# Fitting a minibinder to a DUF306 protein

A tryptophan sat in a loop of the target, just after a tyrosine flanked by prolines. The target was a DUF306 domain-containing protein from Rhodobacterales, and its binding site also took in a greasy N-terminal stretch and a set of strands bearing acidic side chains. The binder was a 92-residue helical miniprotein.

Target sequence: MRLVLAVMALSVLGYCKDESVTGHGGADPVWHLQSIDGAAFAAEATLTFPAEGKLAGAAPCNGYSGRQTAPYPWFSAENVAATKRACPELAAEALYFAALGEMTLVEVLGDVLILSNDAGREMVFQGGDGAE

Starting binder: SERISEEEYQRIKRELEEFLRLLDLLLDDPELRQLAEWTEDLFRLAIRYYRRLAKGEATKRDERHGRIFMNFIQSETFREIYEKVEERVRQQ

The predicted pose of the binder on its target:
């Protein structure tokens, strides 16, 4: 098939068993949320991929964890569970979880991670210092 | 901003649409169905990207989809899909 000539020319066959964002450079940093839909996020939120099939982090008020089993470049936040602490940023936290649940695509571009979907929603994260 | 010619777009579109039809061969396998459907969706986003690129109308969203697509077709995941499609074509 002519479409895939460049694909067939790949000389390096990856034996990476982790086809998720974790295997594509997503696991090393703590990802700090910068913006949702181009608007700076006014609270603190983090996202991590601590192991294959998992996501976790700190939302503005609560820690959370969930499942992420989609292969790269697909994203899915599933079965997200959070602690139930109230704090002044609870409205921002609700926006964070709502956006996270709508995302279907992920890109890791060096120390930037971008979640997005077909409808044009996006969340931009910056990697921590260890991601250099 | 980069552009492509209408002729280049039509060539790319034909190739992507041909592979889209072949991806239908994977939809009856419950282990591959979701991956095939996701792949079809990404191919459709790529066709939109190339169409808008040819018209000089590609947005930042379109460019993101094009970048994701180009990286995906170079991935081991896509290589596996391609091999499964080839197997199904040989069985016809």
């Amino acid at each position: 098939m002519r479409l895939v000539l460049a694909v067939m020319a790949l000389s390096v066959l990856g034996y990476c068993k982790d086809e998720s964002v974790t295997g594509h450079g997503g696991a090393d940093p703590v990802w700090h949320l910068q913006s949702i839909d181009g608007a700076a996020f006014a609270a603190e939120a983090t996202l991590t991929f601590p192991a294959e099939g998992k996501l976790a982090g700190a939302a503005p008020c609560n820690g959370y964890s969930g499942r992420q089993t989609a292969p790269y470049p697909w994203f899915s936040a599933e079965n997200v569970a959070a602690t139930k602490r109230a704090c002044p940023e609870l409205a921002a936290e609700a926006l964070y979880f709502a956006a996270l649940g709508e995302m279907t695509l992920v890109e890791v571009l060096g120390d930037v991670l971008i979640l997005s979907n077909d409808a044009g929603r996006e969340m931009v994260f910056q990697g921590g210092d260890g991601a250099e | 901003s980069e552009r492509i010619s209408e002729e280049e777009y039509q060539r790319i579109k034909r190739e992507l649409e041909e592979f889209l039809r072949l991806l239908d061969l994977l939809l009856d396998d419950p282990e591959l169905r979701q991956l095939a459907e996701w792949t079809e969706d990404l191919f459709r986003l790529a066709i939109r990207y190339y169409r808008r690129l040819a018209k000089g109308e590609a947005t930042k969203r379109d460019e993101r989809h094009g970048r994701i697509f180009m990286n995906f077709i170079q991935s081991e995941t896509f290589r596996e899909i391609y091999e499964k499609v080839e197997e199904r074509v040989r069985q016809q």

The structures and binding effects described here, however plausible, were all computed rather than measured. Each variant carried one substitution and was ranked against the reference, meaning the best design up to that point.

## The tryptophan loop and its surroundings

F72I replaced a phenylalanine on binder helix 3 that rested against the target's P73. Set against the starting reference, this variant was predicted to be a far weaker binder. It could not be placed reliably on the target, so its contacts were unknown. Aromatic rings stack well on proline, and a branched isoleucine probably could not supply the same flat face.

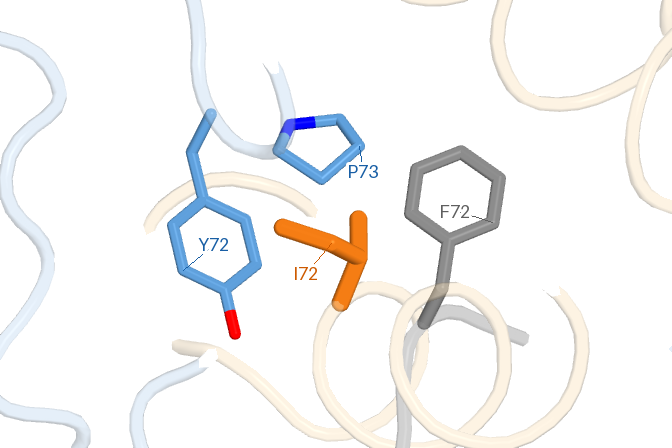
F72I beside target residues Y72 and P73, with the old side chain in gray, the new one in orange and the target's residues in blue. These views use one predicted model apiece and draw its polar contacts as dashes; only those that persist from model to model count as bonds in the text.

E76D shortened a glutamate on binder helix 4 that only grazed the target's E19. Predicted binding moved in neither direction, and the reference stayed. The aspartate brushed the target's D18 instead, while some contacts with the target's N-terminal stretch were traded for others. Exchanging one acid for another at the rim apparently mattered little.

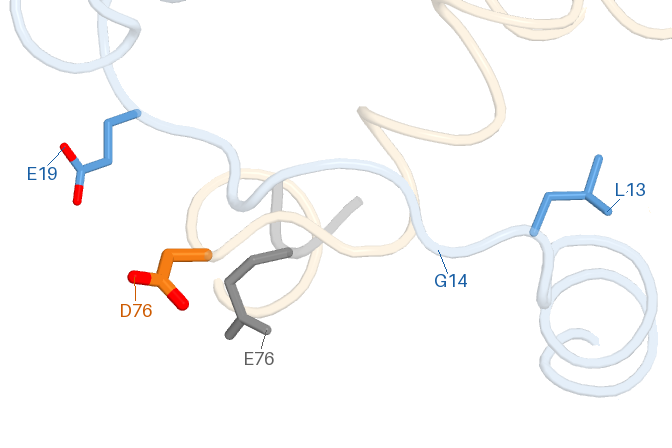
E76D with target residues L13, G14 and E19.

W38D put a small acid in place of the tryptophan on binder helix 2, which lay against the target's A70, P71 and W74. With this substitution, the binder was predicted to grip far worse. Aspartate reached only W74, the binder shifted, and its F78 left the target's V7. The likely cost was losing a broad nonpolar surface and setting a charge against a hydrophobic patch.

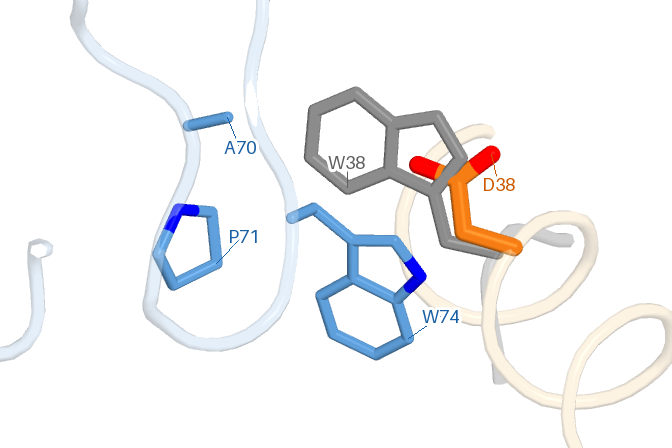
W38D with target residues A70, P71 and W74.

W38M exchanged the same loop-covering tryptophan for a flexible, nonpolar methionine. Computed binding deteriorated sharply versus the reference, and no dependable bound arrangement emerged. Taken with the aspartate, this suggested that greasiness alone was insufficient and that the loop called for the breadth and rigidity of the indole ring. The binder kept W38.

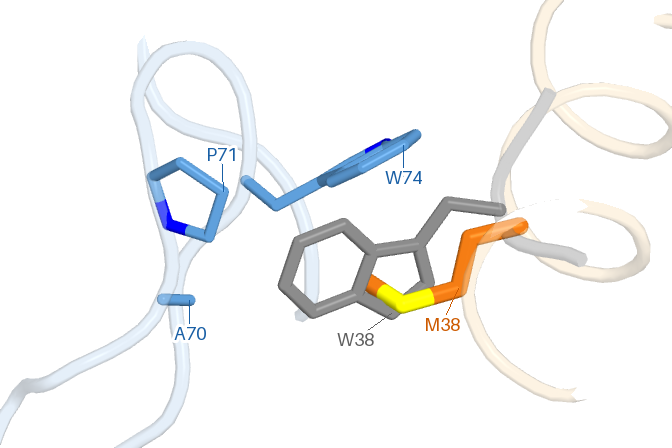
W38M with target residues A70, P71 and W74.

## The acidic strands

R67K altered an arginine on binder helix 3 that formed a salt bridge with the target's E107. The lysine form was predicted to hold the target far less tightly and was dropped. Lysine found no lasting partner, and the binder shifted, gaining contacts with the target's I114 and S116 but losing its hold on V7. Since the charge was unchanged, arginine's reach and its forked, hydrogen-bonding tip probably made the difference.

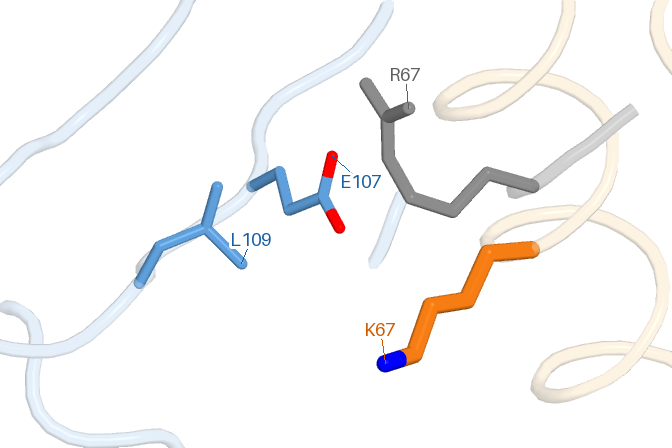
R67K with target residues E107 and L109.

R61F placed an aromatic ring further back along that helix, where arginine had leaned on the target's G120. Compared with the reference, the variant was an equivalent binder in the prediction and was not kept. The ring lay against the target's G120 and E122. In a shifted pose, the binder's K60 paired with E122, while some packing on the target's L3 and V7 disappeared. These gains and losses may have cancelled.

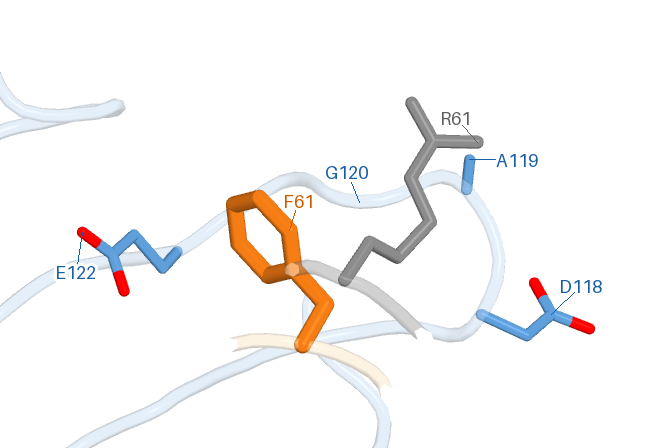
R61F with target residues D118, A119, G120 and E122.

## The N-terminal stretch and the loop's tyrosine

L16V trimmed a leucine on binder helix 1 that touched the target's L3. Predicted binding moved upward, and this variant became the reference. The valine had no consistent contact with the target, but the binder's R64 now met the target's S116, and its F78 lost the target's V7. A smaller side chain may have let the helices settle differently, though the contacts did not clearly explain the gain.

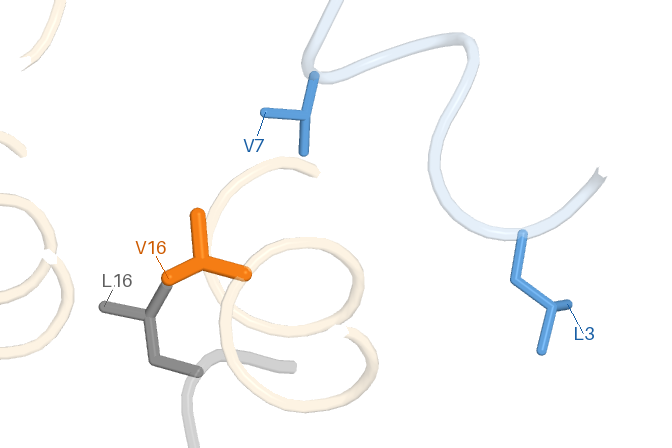
L16V with target residues L3 and V7.

N71K, made on the L16V background, lengthened an asparagine on binder helix 3 that had no regular partner on the target. With lysine there, the binder's modelled grip was far worse, and asparagine stayed. The lysine lay along the target's Y72 and hydrogen-bonded to it, while the binder's R67 lost its packing against the target's L109. Partly burying a charge may have cost more than the hydrogen bond returned. An added contact did not guarantee a better design.

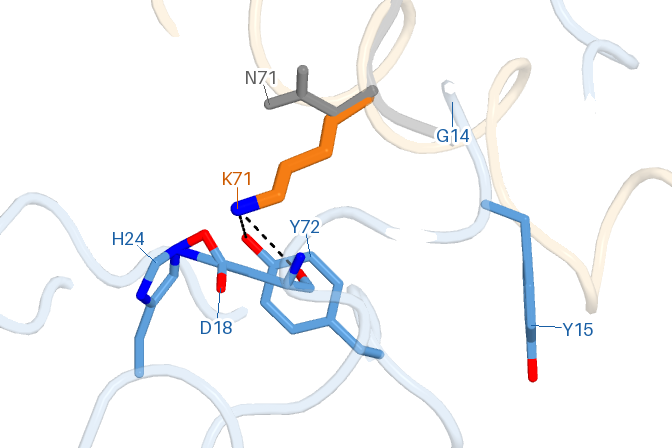
N71K with target residues G14, Y15, D18, H24 and Y72.

E15Y replaced a glutamate on binder helix 1 that lightly touched the target's L3 and V7. Predicted binding deteriorated versus the reference, so the substitution was left behind. The tyrosine merely skimmed the target's A6, the binder moved, and its R64 came away from the target's S116. The ring seemed to disturb the fit without finding a place to bury itself.

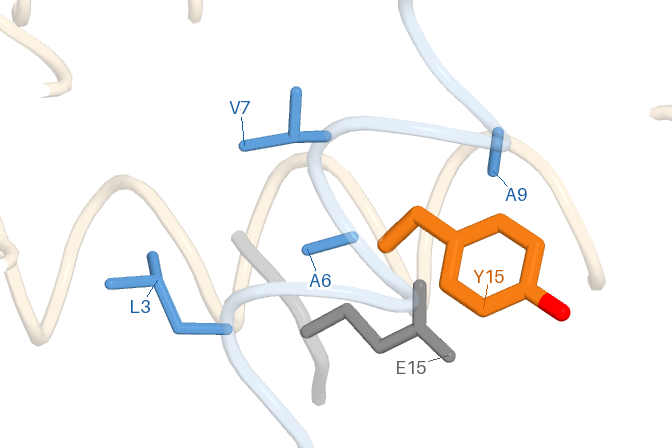
E15Y with target residues L3, A6, V7 and A9.

## Around the loop's prolines

T77L changed a threonine on binder helix 4 that sat just within reach of the target's P71 and Y72. The leucine form was predicted to grip more tightly, making L16V+T77L the reference. Leucine settled against P71, and as the pose adjusted, the binder's F72 lost its contact with the target's P73. A longer, wholly nonpolar side chain plausibly suited the proline ring better than a short one bearing a hydroxyl.

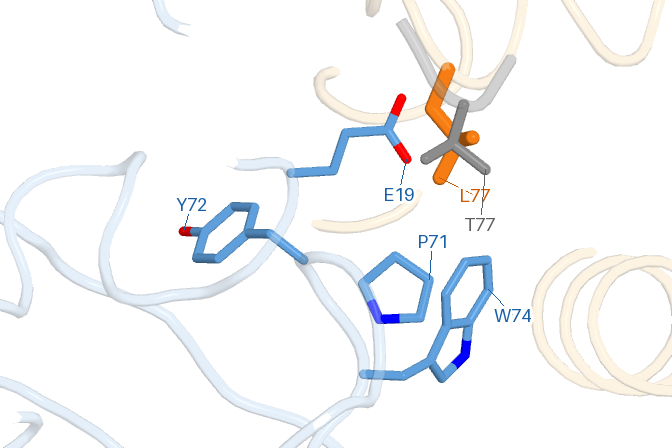
T77L with target residues E19, P71, Y72 and W74.

F72K put a flexible, charged side chain in place of the binder's phenylalanine, which now rested on the target's W74. Set against the reference, this variant was a far weaker binder by prediction and was discarded. As with isoleucine, no trustworthy pose was found. Both replacements pointed to a need for an aromatic ring against this loop.

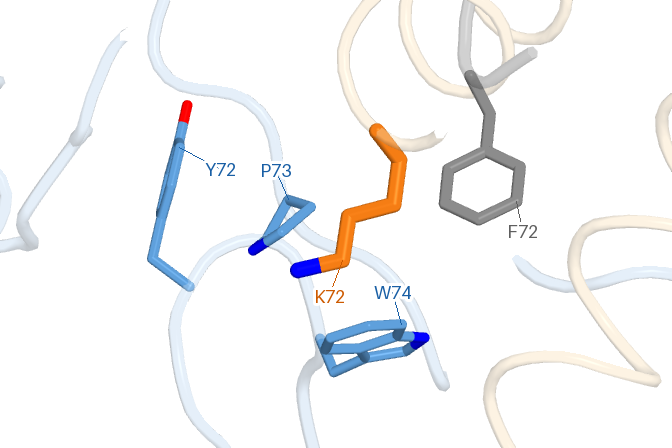
F72K with target residues Y72, P73 and W74.

## The edges of the site

E76H revisited the glutamate on binder helix 4, by now in glancing contact with the target's V12. Computed binding showed no real movement, and the reference stood. Histidine lay against the target's Y15, and the binder's E86 picked up the target's M1. These peripheral contacts were perhaps too exposed to add much.

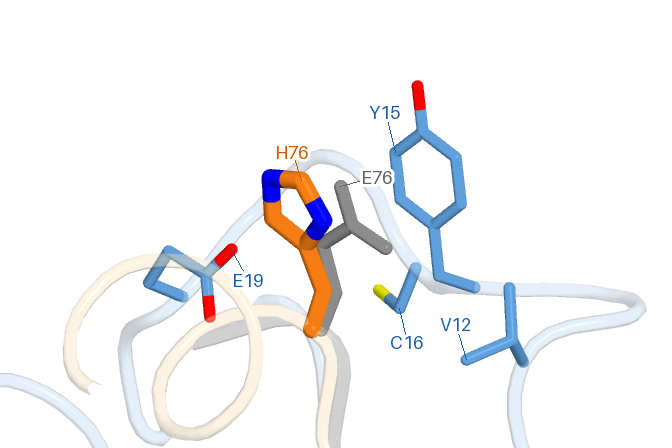
E76H with target residues V12, Y15, C16 and E19.

L22F enlarged a leucine on binder helix 1 that scarcely reached the target's M1. With phenylalanine, the binder was expected to grip about the same, so leucine remained. The ring made fuller contact with M1, which the binder's E86 also met. Chain ends are often mobile, which might explain why covering this one earned nothing.

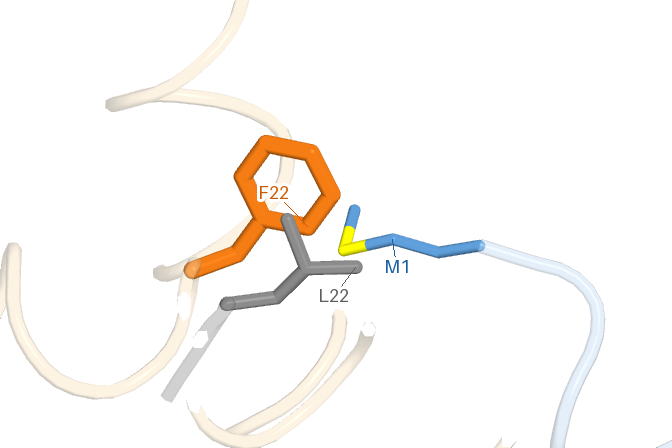
L22F with target residue M1.

R61A cut the binder's arginine, still lying against the target's G120, down to a methyl group. Predicted binding improved over the reference, and the substitution was carried forward with L16V+T77L. Alanine hardly touched G120, but the binder's R48 and H65 gained hydrogen bonds to the target backbone at D118 and N117, respectively. Phenylalanine had also removed the charge, on an earlier background and without benefit, so the likelier cause was reduced bulk letting the neighbors approach.

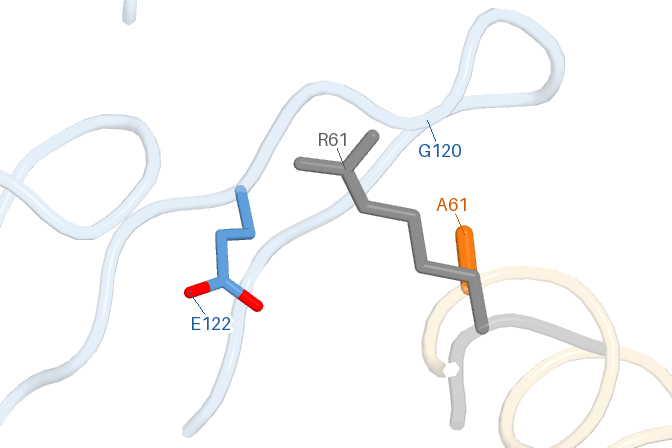
R61A with target residues G120 and E122.

E76L swapped the binder's glutamate, which in the new reference rested on the target's V12, for a nonpolar side chain. The leucine form held on about as tightly in the prediction and was not adopted. It made no persistent contact with the target. Aspartate, histidine and leucine had all been tolerated here, suggesting that the position contributed little.

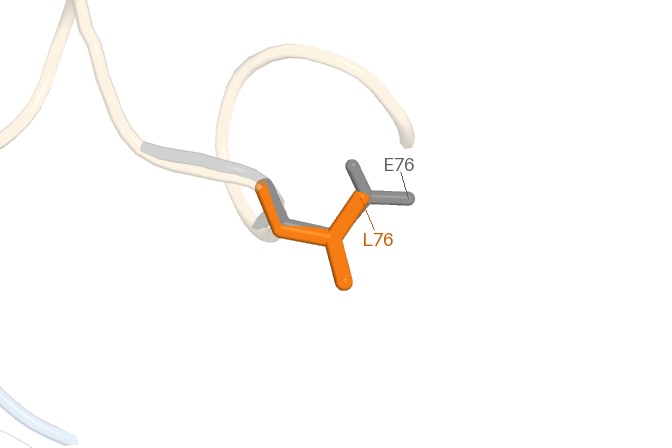
E76L with the old binder laid onto the new pose and no target residue near enough to draw.

Q74M replaced a glutamine on binder helix 3 that brushed the target's V7. Against the reference, the variant was modelled as an equivalent binder, and glutamine stayed. Methionine found no stable partner, so its extra hydrophobicity presumably went unused.

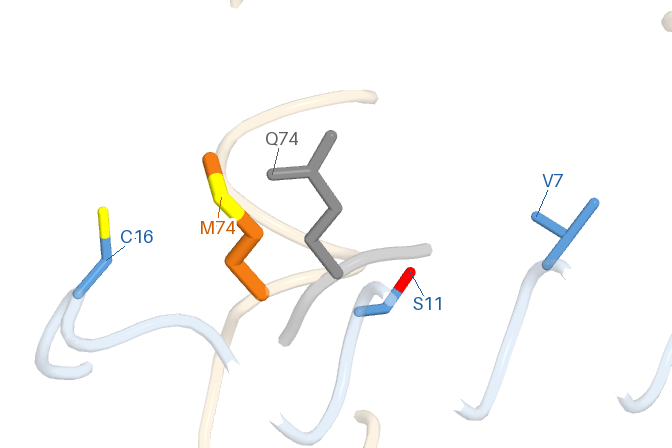
Q74M with target residues V7, S11 and C16.

## The interface as a whole

The best design overall was L16V+R61A+T77L. Its predicted binding ranked far above that of the start, and its interface was modelled with confidence.

Final binder: SERISEEEYQRIKREVEEFLRLLDLLLDDPELRQLAEWTEDLFRLAIRYYRRLAKGEATKADERHGRIFMNFIQSELFREIYEKVEERVRQQ

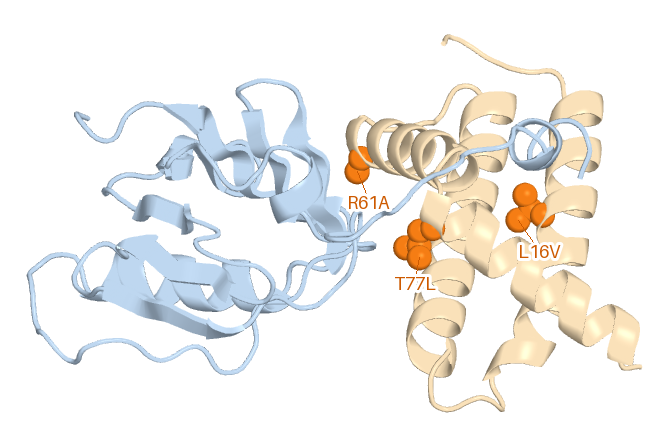
The final complex, with the target in pale blue, the binder in pale orange and the side chains that differ from the start as orange spheres.

Above all, the predictions favored aromatic rings against the target's tryptophan loop. In the final complex, the binder's W38 covered the target's A70, P71 and W74, and its F72 met P73 and W74. A nonpolar leucine at binder position 77 extended that cover at P71. At the acidic strands, the preference was for arginine at binder position 67, paired with the target's E107.

Smaller side chains were favored at two binder positions: alanine at 61, beside the target's N117 to G120 turn, and valine at 16, which ended up against the target's V4. Binder positions 22, 74 and 76 were indifferent to the substitutions tried.

The changes to avoid in the binder, as far as the predictions went, were aliphatic or charged replacements for W38 and F72, lysine at 67 or 71, and tyrosine at 15. Extra contacts at the rim were not enough by themselves. The favored binder kept its rings on the loop and its arginine salt bridge intact, and left its helices room to sit close.